Biochemist: The target is a bacterial DUF86 domain-containing protein: MNSGDLQRIMHILTYCRDIESFIKRFGMDYQAFIMDRAYFNAVSMCILQIGELANGLSVEFREETKEQMQWDLIRGMRNWLAHAYTEMDENVIWETATNSIPVLLHFCKKVIAQVTNDKGL

The starting design is a 93-residue minibinder: MTKDQANAFRLVFVVMDLKDLAKLFKKHGVDAEKHLDKMAEVREIFQGDEPFEKYAAYAAEHPEIQAMQEAFLEHEDELFDAGVAALDRKLNQ

Backbone model:
């Protein structure tokens, strides 16, 4: 795992934390999500950025971690999000934010903590 | 501590300015600023061989370090994120 991959994982974690914070602030409630454009847009922007960052991860890193993370799905988030946002498909974005992002958040924490141990930092 | 938690705890001691880390512990009721010397020894242990075995032995004799560990586990997301921010700054220098 190179330093560019590590920095991208740290930035992905930050966006995952932002989504977590927005859910806490606005509520874990789908009706609130679809009724509040600020809530919808804030979460959607974070998911877009996560997809962009995942596209920048090295092939080596994605191959080493493929048993733990379905990177093809995460990397595709930018393209399908642009479509989902344009179509105002709140359900797809909500499912991603509430089901997929917590898994990704946990994975990012594990990787970051492990690299400092493995690299002797 | 689980293995993942231990790795996270090590990260903050290795990467952060120890005075900054002590301020975070003080925010959560642990007066770590009085024990910067012991925090520095924990850092050295974590940077050496057999870090978690040696840390466990050191912590067993140092209640102030045990208190920091308890505060870390109770406020793990906040302290870990501070460690990540410190790591990010190092990588951009």
């Amino acid at each position: 795992m190179n330093s560019g991959d590590l920095q991208r994982i740290m930035h992905i974690l930050t966006y995952c934390r932002d989504i977590e914070s927005f859910i806490k602030r606005f509520g874990m409630d789908y009706q609130a999500f679809i009724m509040d454009r600020a809530y919808f847009n804030a979460v959607s922007m974070c998911i877009l950025q996560i997809g962009e960052l995942a596209n920048g991860l090295s092939v080596e890193f994605r191959e080493e971690t493929k048993e733990q993370m379905q990177w093809d799905l995460i990397r595709g988030m930018r393209n399908w999000l642009a479509h989902a946002y344009t179509e105002m498909d709140e359900n797809v974005i909500w499912e991603t934010a509430t089901n997929s992002i917590p898994v990704l958040l946990h994975f990012c924490k594990k990787v970051i903590a492990q690299v400092t141990n493995d690299k002797g930092l | 501590m689980t293995k993942d938690q231990a790795n996270a705890f090590r990260l903050v001691f290795v990467v952060m300015d120890l005075k900054d880390l002590a301020k975070l512990f003080k925010k959560h009721g642990v007066d770590a600023e009085k024990h910067l010397d012991k925090m520095a020894e924990v850092r050295e242990i974590f940077q050496g061989d057999e870090p978690f075995e040696k840390y466990a032995a050191y912590a067993a004799e140092h209640p102030e370090i045990q208190a920091m560990q308890e505060a870390f586990l109770e406020h793990e997301d906040e302290l870990f994120d501070a460690g990540v921010a410190a790591l990010d700054r190092k990588l951009n220098q």

How does it sit on the target?

Structural biologist: Every structure and binding outcome here comes from computational prediction, with nothing measured. The binder meets a helical surface, mainly through its helices 1 and 5. On helix 5, Glu76, Asp77 and Asp81 form salt bridges to the target's Lys109 and Arg17. Binder Phe80, Val84, Leu87, Asp88 and Leu91 cover a largely nonpolar strip that includes target Leu6, Met10, Ile112 and Ala113. Helix 1 lies along the target's C-terminal end, from Lys110 onward.

Biochemist: Is the Asp88Val variant a poorer binder than the starting design?

Structural biologist: Yes, it is predicted to be far poorer. Asp88, on binder helix 5, rests against target Met10, and with valine there is no reliable placement of the binder. Valine might seem a natural partner for methionine, but it removes a charge and its branched side chain is less comfortable in a helix. Either could contribute. Asp88 stays.

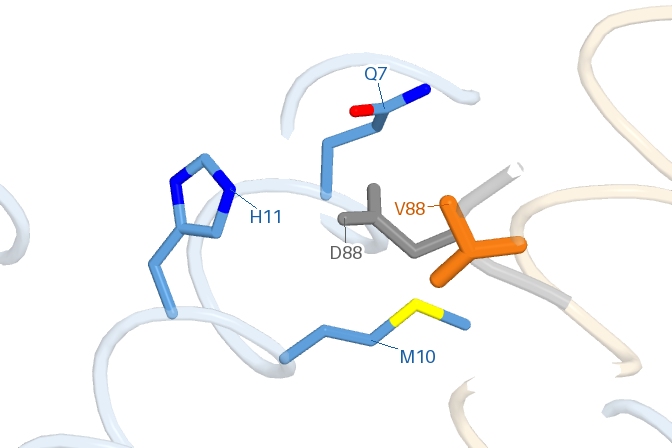
Asp88Val near target Gln7, Met10 and His11, with the old side chain gray, the new one orange and target residues blue. In every panel, a dashed line is a polar contact in that particular model; the discussion ignores those that don't recur across predictions.

Biochemist: What do you predict for complex formation with Arg10Trp?

Structural biologist: It is predicted to be strongly disfavoured. Arg10, on binder helix 1, hydrogen-bonds to the backbone of target Thr116, whereas the tryptophan variant has no dependable bound arrangement. A rigid ring probably cannot reproduce the reach and hydrogen bonding of arginine, so Arg10 is kept.

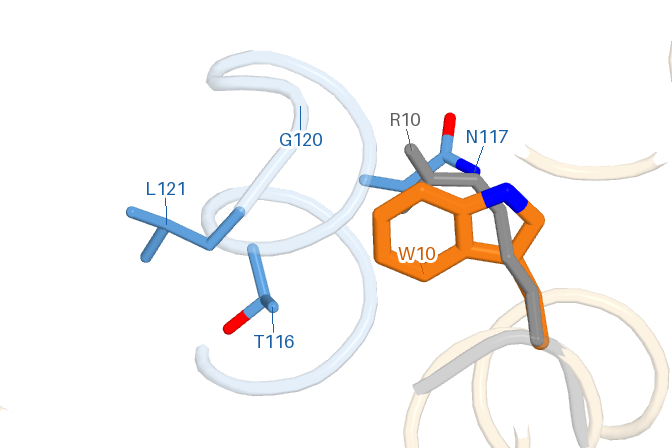
Arg10Trp beside target Thr116, Asn117, Gly120 and Leu121.

Biochemist: How is binding affected by Asn7Met with Asn92Gln?

Structural biologist: Hardly at all, by prediction. On helix 1, binder Asn7 touches target Ala113, and methionine extends that contact to Gln114 and Asn117. On helix 5, binder Asn92 hydrogen-bonds to target Gln7, which glutamine only grazes. A gain may offset a loss, or neither may matter much. The pair is not carried forward.

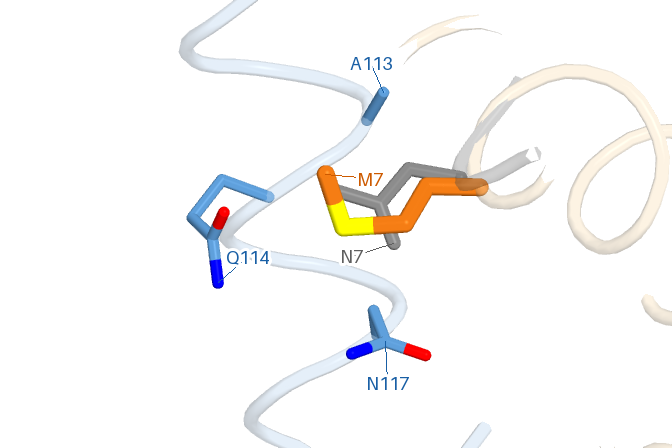
Asn7Met with target Ala113, Gln114 and Asn117.

Biochemist: Does Phe80Met with Asp88Gln make a poorer binder than the best design so far?

Structural biologist: Yes, a much poorer one is predicted. Binder Phe80 lies against target Lys109, Ile112 and Ala113, and binder Asp88 against target Met10. With both helix 5 residues changed, the complex is too uncertain to describe. Losing the broad aromatic surface, the negative charge or both could be responsible. The starting design stands.

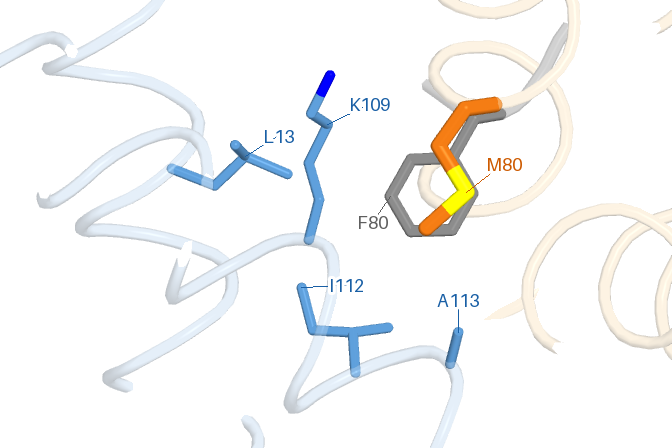
Phe80Met among target Leu13, Lys109, Ile112 and Ala113.

Biochemist: What should Arg10Phe do to complex formation?

Structural biologist: It is predicted to disfavour it. Phenylalanine's side chain cannot donate the hydrogen bond that arginine gives to the backbone of target Thr116, and no convincing docked position emerges. As with tryptophan, an aromatic ring seems a poor substitute for a polar tip, and it is not adopted.

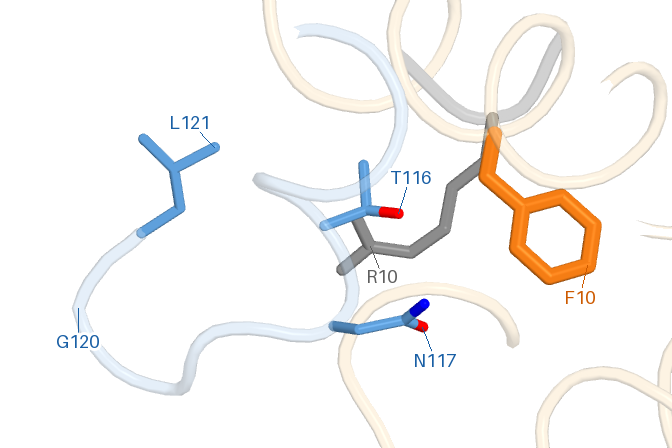
Arg10Phe near target Thr116, Asn117, Gly120 and Leu121.

Biochemist: How does binding respond to Asp4Phe with Val84Ile?

Structural biologist: Negatively, in the prediction. On helix 1, binder Asp4 touches target Lys110, and phenylalanine adds Lys109 and Ala113. On helix 5, isoleucine keeps valine's contact with target Ile112 but trades Met10 for Leu13. Binder Leu91 also gains contact with target Met10 and a backbone hydrogen bond to Gln7. These added contacts don't explain the decline, and neither substitution can be singled out. Both are dropped.

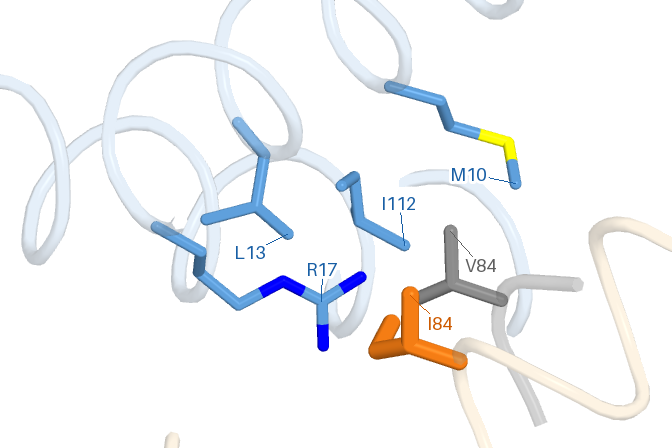
Val84Ile among target Met10, Leu13, Arg17 and Ile112.

Biochemist: Is the Arg10Leu variant a poorer binder than the best design so far?

Structural biologist: Yes, it is expected to be far poorer. Leucine suits a helix, but its side chain cannot hydrogen-bond to the backbone of target Thr116, and the binder's position becomes uncertain. Aromatic and aliphatic replacements have now both fared badly, which suggests that the loss of arginine's polar end matters more than ring bulk. Arg10 remains.

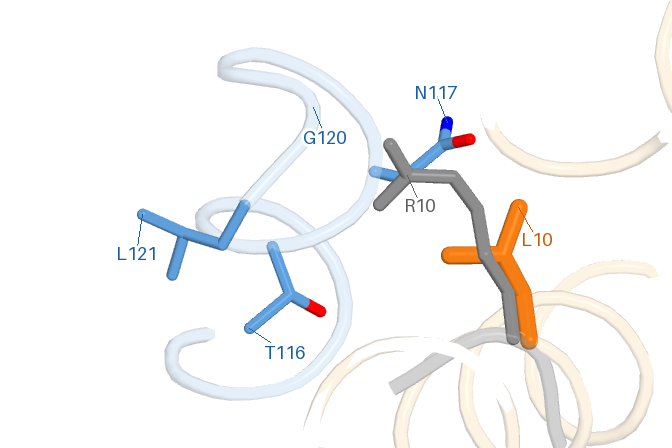
Arg10Leu with target Thr116, Asn117, Gly120 and Leu121.

Biochemist: Predict the effect of Phe80Tyr on complex formation.

Structural biologist: It is predicted to be about unchanged. The ring keeps target Lys109 but exchanges Ile112 and Ala113 for Leu13, perhaps to accommodate the hydroxyl. Binder Asp4 gains a hydrogen bond to target His106, while binder Asp77 loses its salt bridge to target Lys109 and binder Val84 leaves target Ile112. The rearrangement brings no clear benefit, so Phe80 stays.

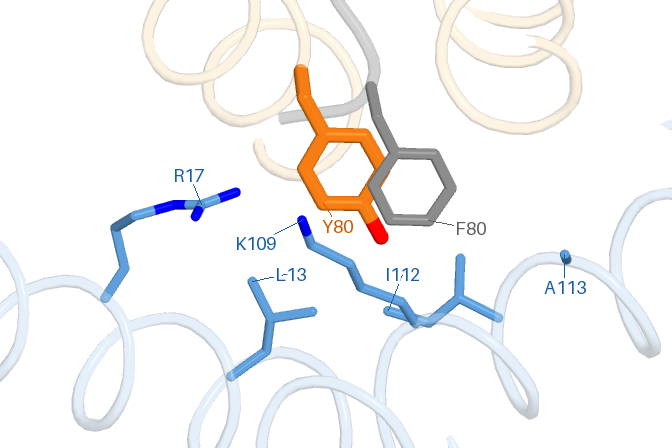
Phe80Tyr among target Leu13, Arg17, Lys109, Ile112 and Ala113.

Biochemist: How is binding affected by Thr2Asn with Tyr55Leu?

Structural biologist: Positively, according to the prediction. Binder position 2 is in a loop and position 55 is on helix 4, and neither touches the target consistently, before or after. Elsewhere, binder Val14 gains contact with target Thr116. The effect may be indirect, through the seating of the helices, but the contacts don't reveal how or which substitution matters. This variant becomes the best design so far.

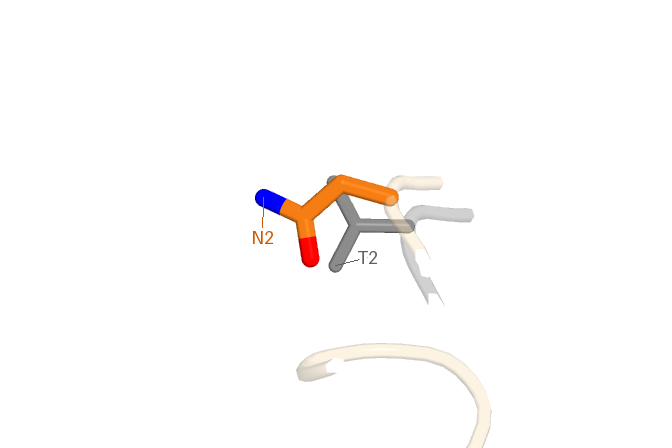
Thr2Asn, with no target residue close enough to be drawn.

Biochemist: Does adding Asp4Asn and Gln47Leu give a poorer binder?

Structural biologist: Yes, a poorer one is predicted. Binder position 4 touches target Lys110 either way. Binder Gln47, on helix 3, hydrogen-bonds to the backbone of target Leu121 in the starting design, but here neither it nor leucine has a lasting contact. Removing a negative charge beside a lysine may cost some attraction, though the contacts leave the cause open. Neither substitution is kept.

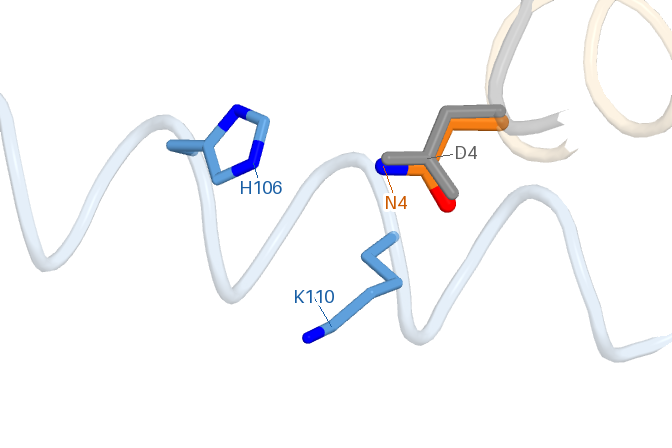
Asp4Asn beside target His106 and Lys110.

Biochemist: What do you expect of complex formation with Asn7His and Arg10His?

Structural biologist: It is predicted to be strongly disfavoured. In the best design so far, binder Asn7 and Arg10 both hydrogen-bond to target Asn117. Histidine at position 7 keeps that bond and the contact with target Ala113, adding Gln114. Histidine at position 10 touches and hydrogen-bonds to target Thr116 but loses Asn117. A shorter, mostly neutral side chain may be inadequate there, which fits the other Arg10 replacements, although Asn7His could contribute. Both are set aside.

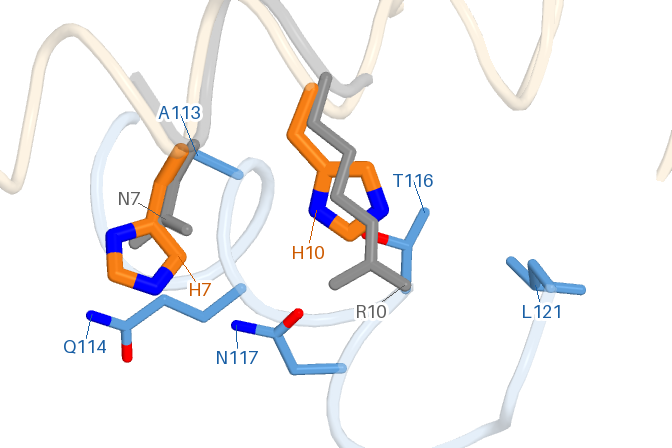
Asn7His and Arg10His with target Ala113, Gln114, Thr116, Asn117 and Leu121.

Biochemist: How does Leu11Phe affect binding?

Structural biologist: Favourably, as modelled. Leu11, on binder helix 1, only brushes target Ile112 and Thr116 in the best design so far. Phenylalanine settles against both, as well as Ala113 and Val115, although binder Asn7 loses its contact with target Ala113. The larger ring probably fills a mostly nonpolar space that leucine leaves open. It joins Thr2Asn and Tyr55Leu in the best design so far.

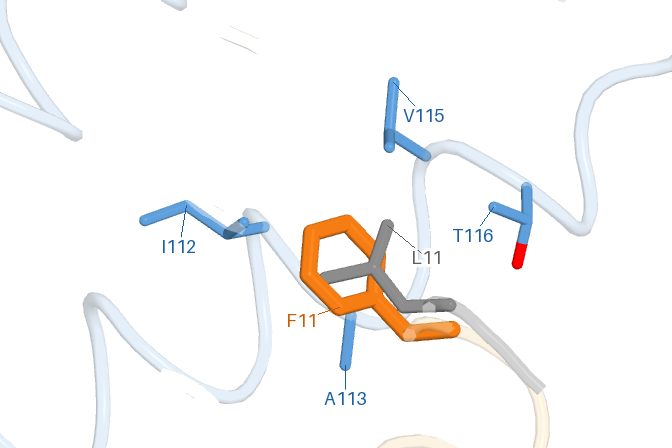
Leu11Phe beside target Ile112, Ala113, Val115 and Thr116.

Biochemist: Is the Leu87Ile variant a poorer binder than that design?

Structural biologist: Yes, it is predicted to be much poorer. Leu87, on binder helix 5, lies against target Met10, whereas isoleucine contacts Thr116 instead. Binder Phe11, Val14 and Leu91 also lose their contacts with target Val115, Thr116 and Leu6, respectively. Moving the branch closer to the backbone seems to disturb the fit of both helices, even though size and hydrophobicity are preserved. Leu87 is retained.

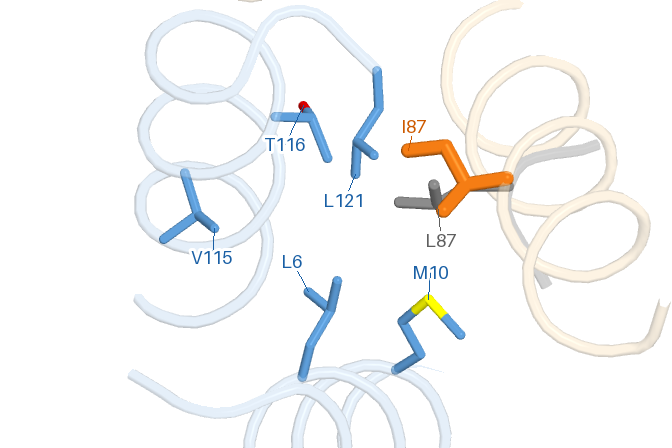
Leu87Ile among target Leu6, Met10, Val115, Thr116 and Leu121.

Biochemist: What is the prediction for complex formation with Ala85Glu?

Structural biologist: It is expected to be essentially unaffected. Although position 85 is on binder helix 5, neither alanine nor glutamate makes a sustained contact with the target. The new charge presumably has no partner there, and it is not carried forward.

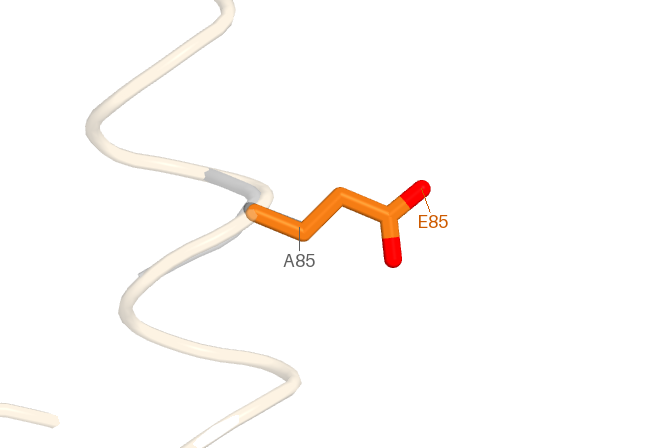
Ala85Glu, with no target residue near enough to show.

Biochemist: How is binding affected by Glu76Arg with Leu91Val?

Structural biologist: Very negatively, by prediction. Toward one end of helix 5, binder Glu76 forms a salt bridge with target Lys109. Toward the other, binder Leu91 covers target Leu6 and Met10. The variant has no trustworthy bound structure. Arginine could repel the lysine, and valine could fall short of the nonpolar patch, but their effects cannot be separated. Both are left out.

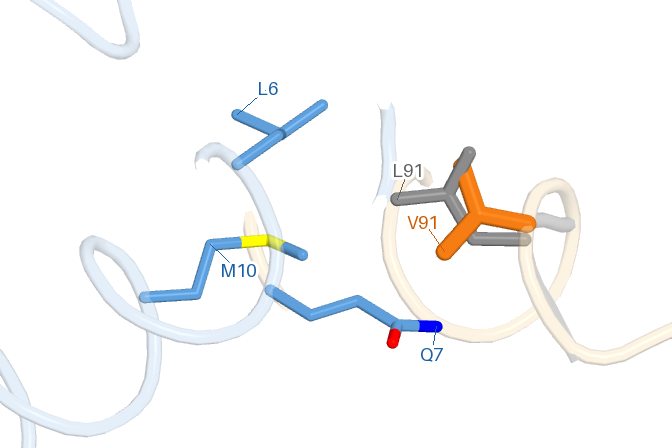
Leu91Val near target Leu6, Gln7 and Met10.

Biochemist: Does Phe13Tyr with Asp88Glu make a poorer binder than the best design so far?

Structural biologist: No, a roughly equivalent one is predicted. Binder position 13, on helix 1, has no persistent target contact with either ring. Glutamate at position 88 rests on target Met10, as aspartate does. Set beside the valine and glutamine variants, this hints that a negative charge is useful there, although only valine is tried alone and contact with methionine doesn't explain such a preference. The design stays as it is.

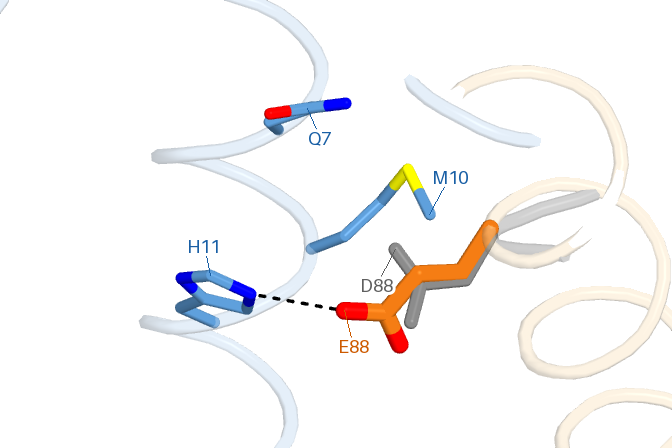
Asp88Glu beside target Gln7, Met10 and His11.

Biochemist: Predict what Glu61Lys with Ala85Glu does to complex formation.

Structural biologist: It is predicted to leave it much the same. Binder positions 61, on helix 4, and 85, on helix 5, make no regular contact with the target in either form. Even a charge reversal seems tolerated at such a site, but neither substitution is taken up.

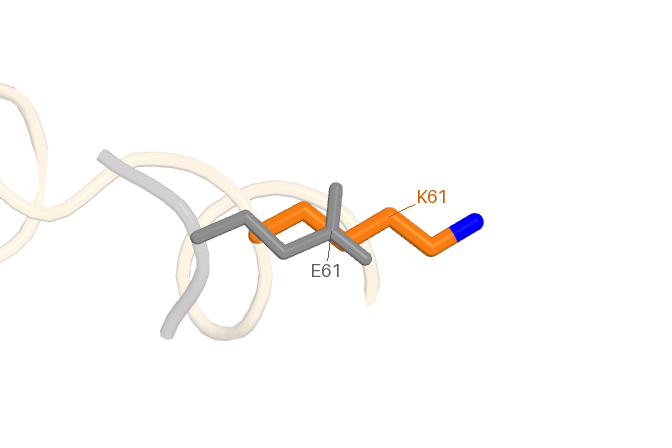
Glu61Lys, with no target residue close enough to appear.

Biochemist: How is binding affected by Val14Thr?

Structural biologist: It isn't, really, as modelled. On binder helix 1, valine and threonine both lean on target Thr116. They are similar in size and branching, so shape may count for more than polarity here. Val14 stays.

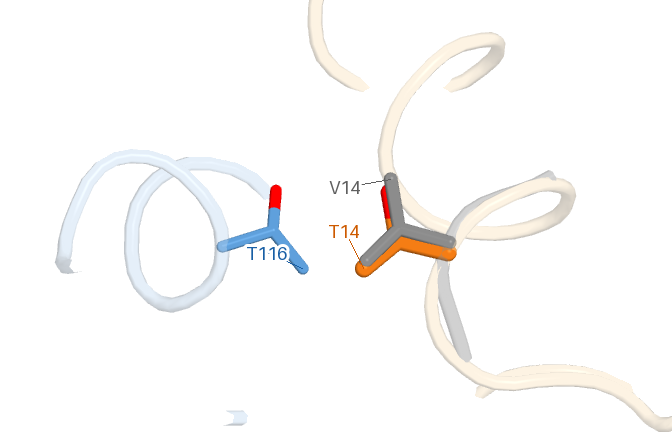
Val14Thr next to target Thr116.

Biochemist: Which design comes out best overall?

Structural biologist: The one carrying Thr2Asn, Leu11Phe and Tyr55Leu. It is predicted to bind far better than the starting design, and its interface is modelled with confidence. Its sequence is: MNKDQANAFRFVFVVMDLKDLAKLFKKHGVDAEKHLDKMAEVREIFQGDEPFEKLAAYAAEHPEIQAMQEAFLEHEDELFDAGVAALDRKLNQ

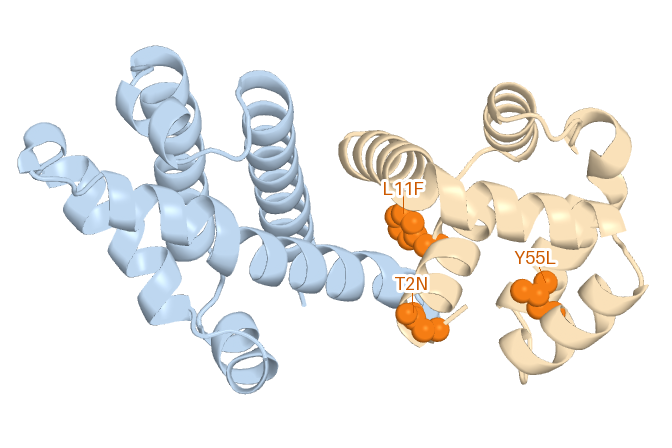
The whole final complex, with the target pale blue, the binder pale orange and the side chains that differ from the start as orange spheres.

Biochemist: So what does this target want from a binder?

Structural biologist: The predictions favour a closely fitted nonpolar core with polar residues around it. On binder helix 1, that means phenylalanine at position 11, against target Ile112, Ala113, Val115 and Thr116, and arginine at position 10, hydrogen-bonding to target Thr116 and Asn117. Binder position 14 accepts valine or threonine.

On helix 5, they favour an aromatic ring at position 80, with Val84, Leu87 and Leu91 completing the cover over target Leu6, Met10, Leu13 and Ile112. An acidic residue appears to suit binder position 88. Binder Glu76, Asp77 and Asp81 complement target Lys109 and Arg17, though no variant tests those salt bridges in isolation. Away from the interface, Thr2Asn and Tyr55Leu are worth keeping as a pair.

The predictions argue most clearly against hydrophobic replacements for binder Arg10, isoleucine at position 87 and valine at position 88. Paired substitutions also suggest caution about replacing binder Asp4, putting histidine at position 10, reversing the charge of Glu76 or shortening Leu91. Extra contacts alone don't ensure better predicted binding, and the one gain traceable to a single substitution comes from enlarging a loosely fitting side chain beside the nonpolar patch.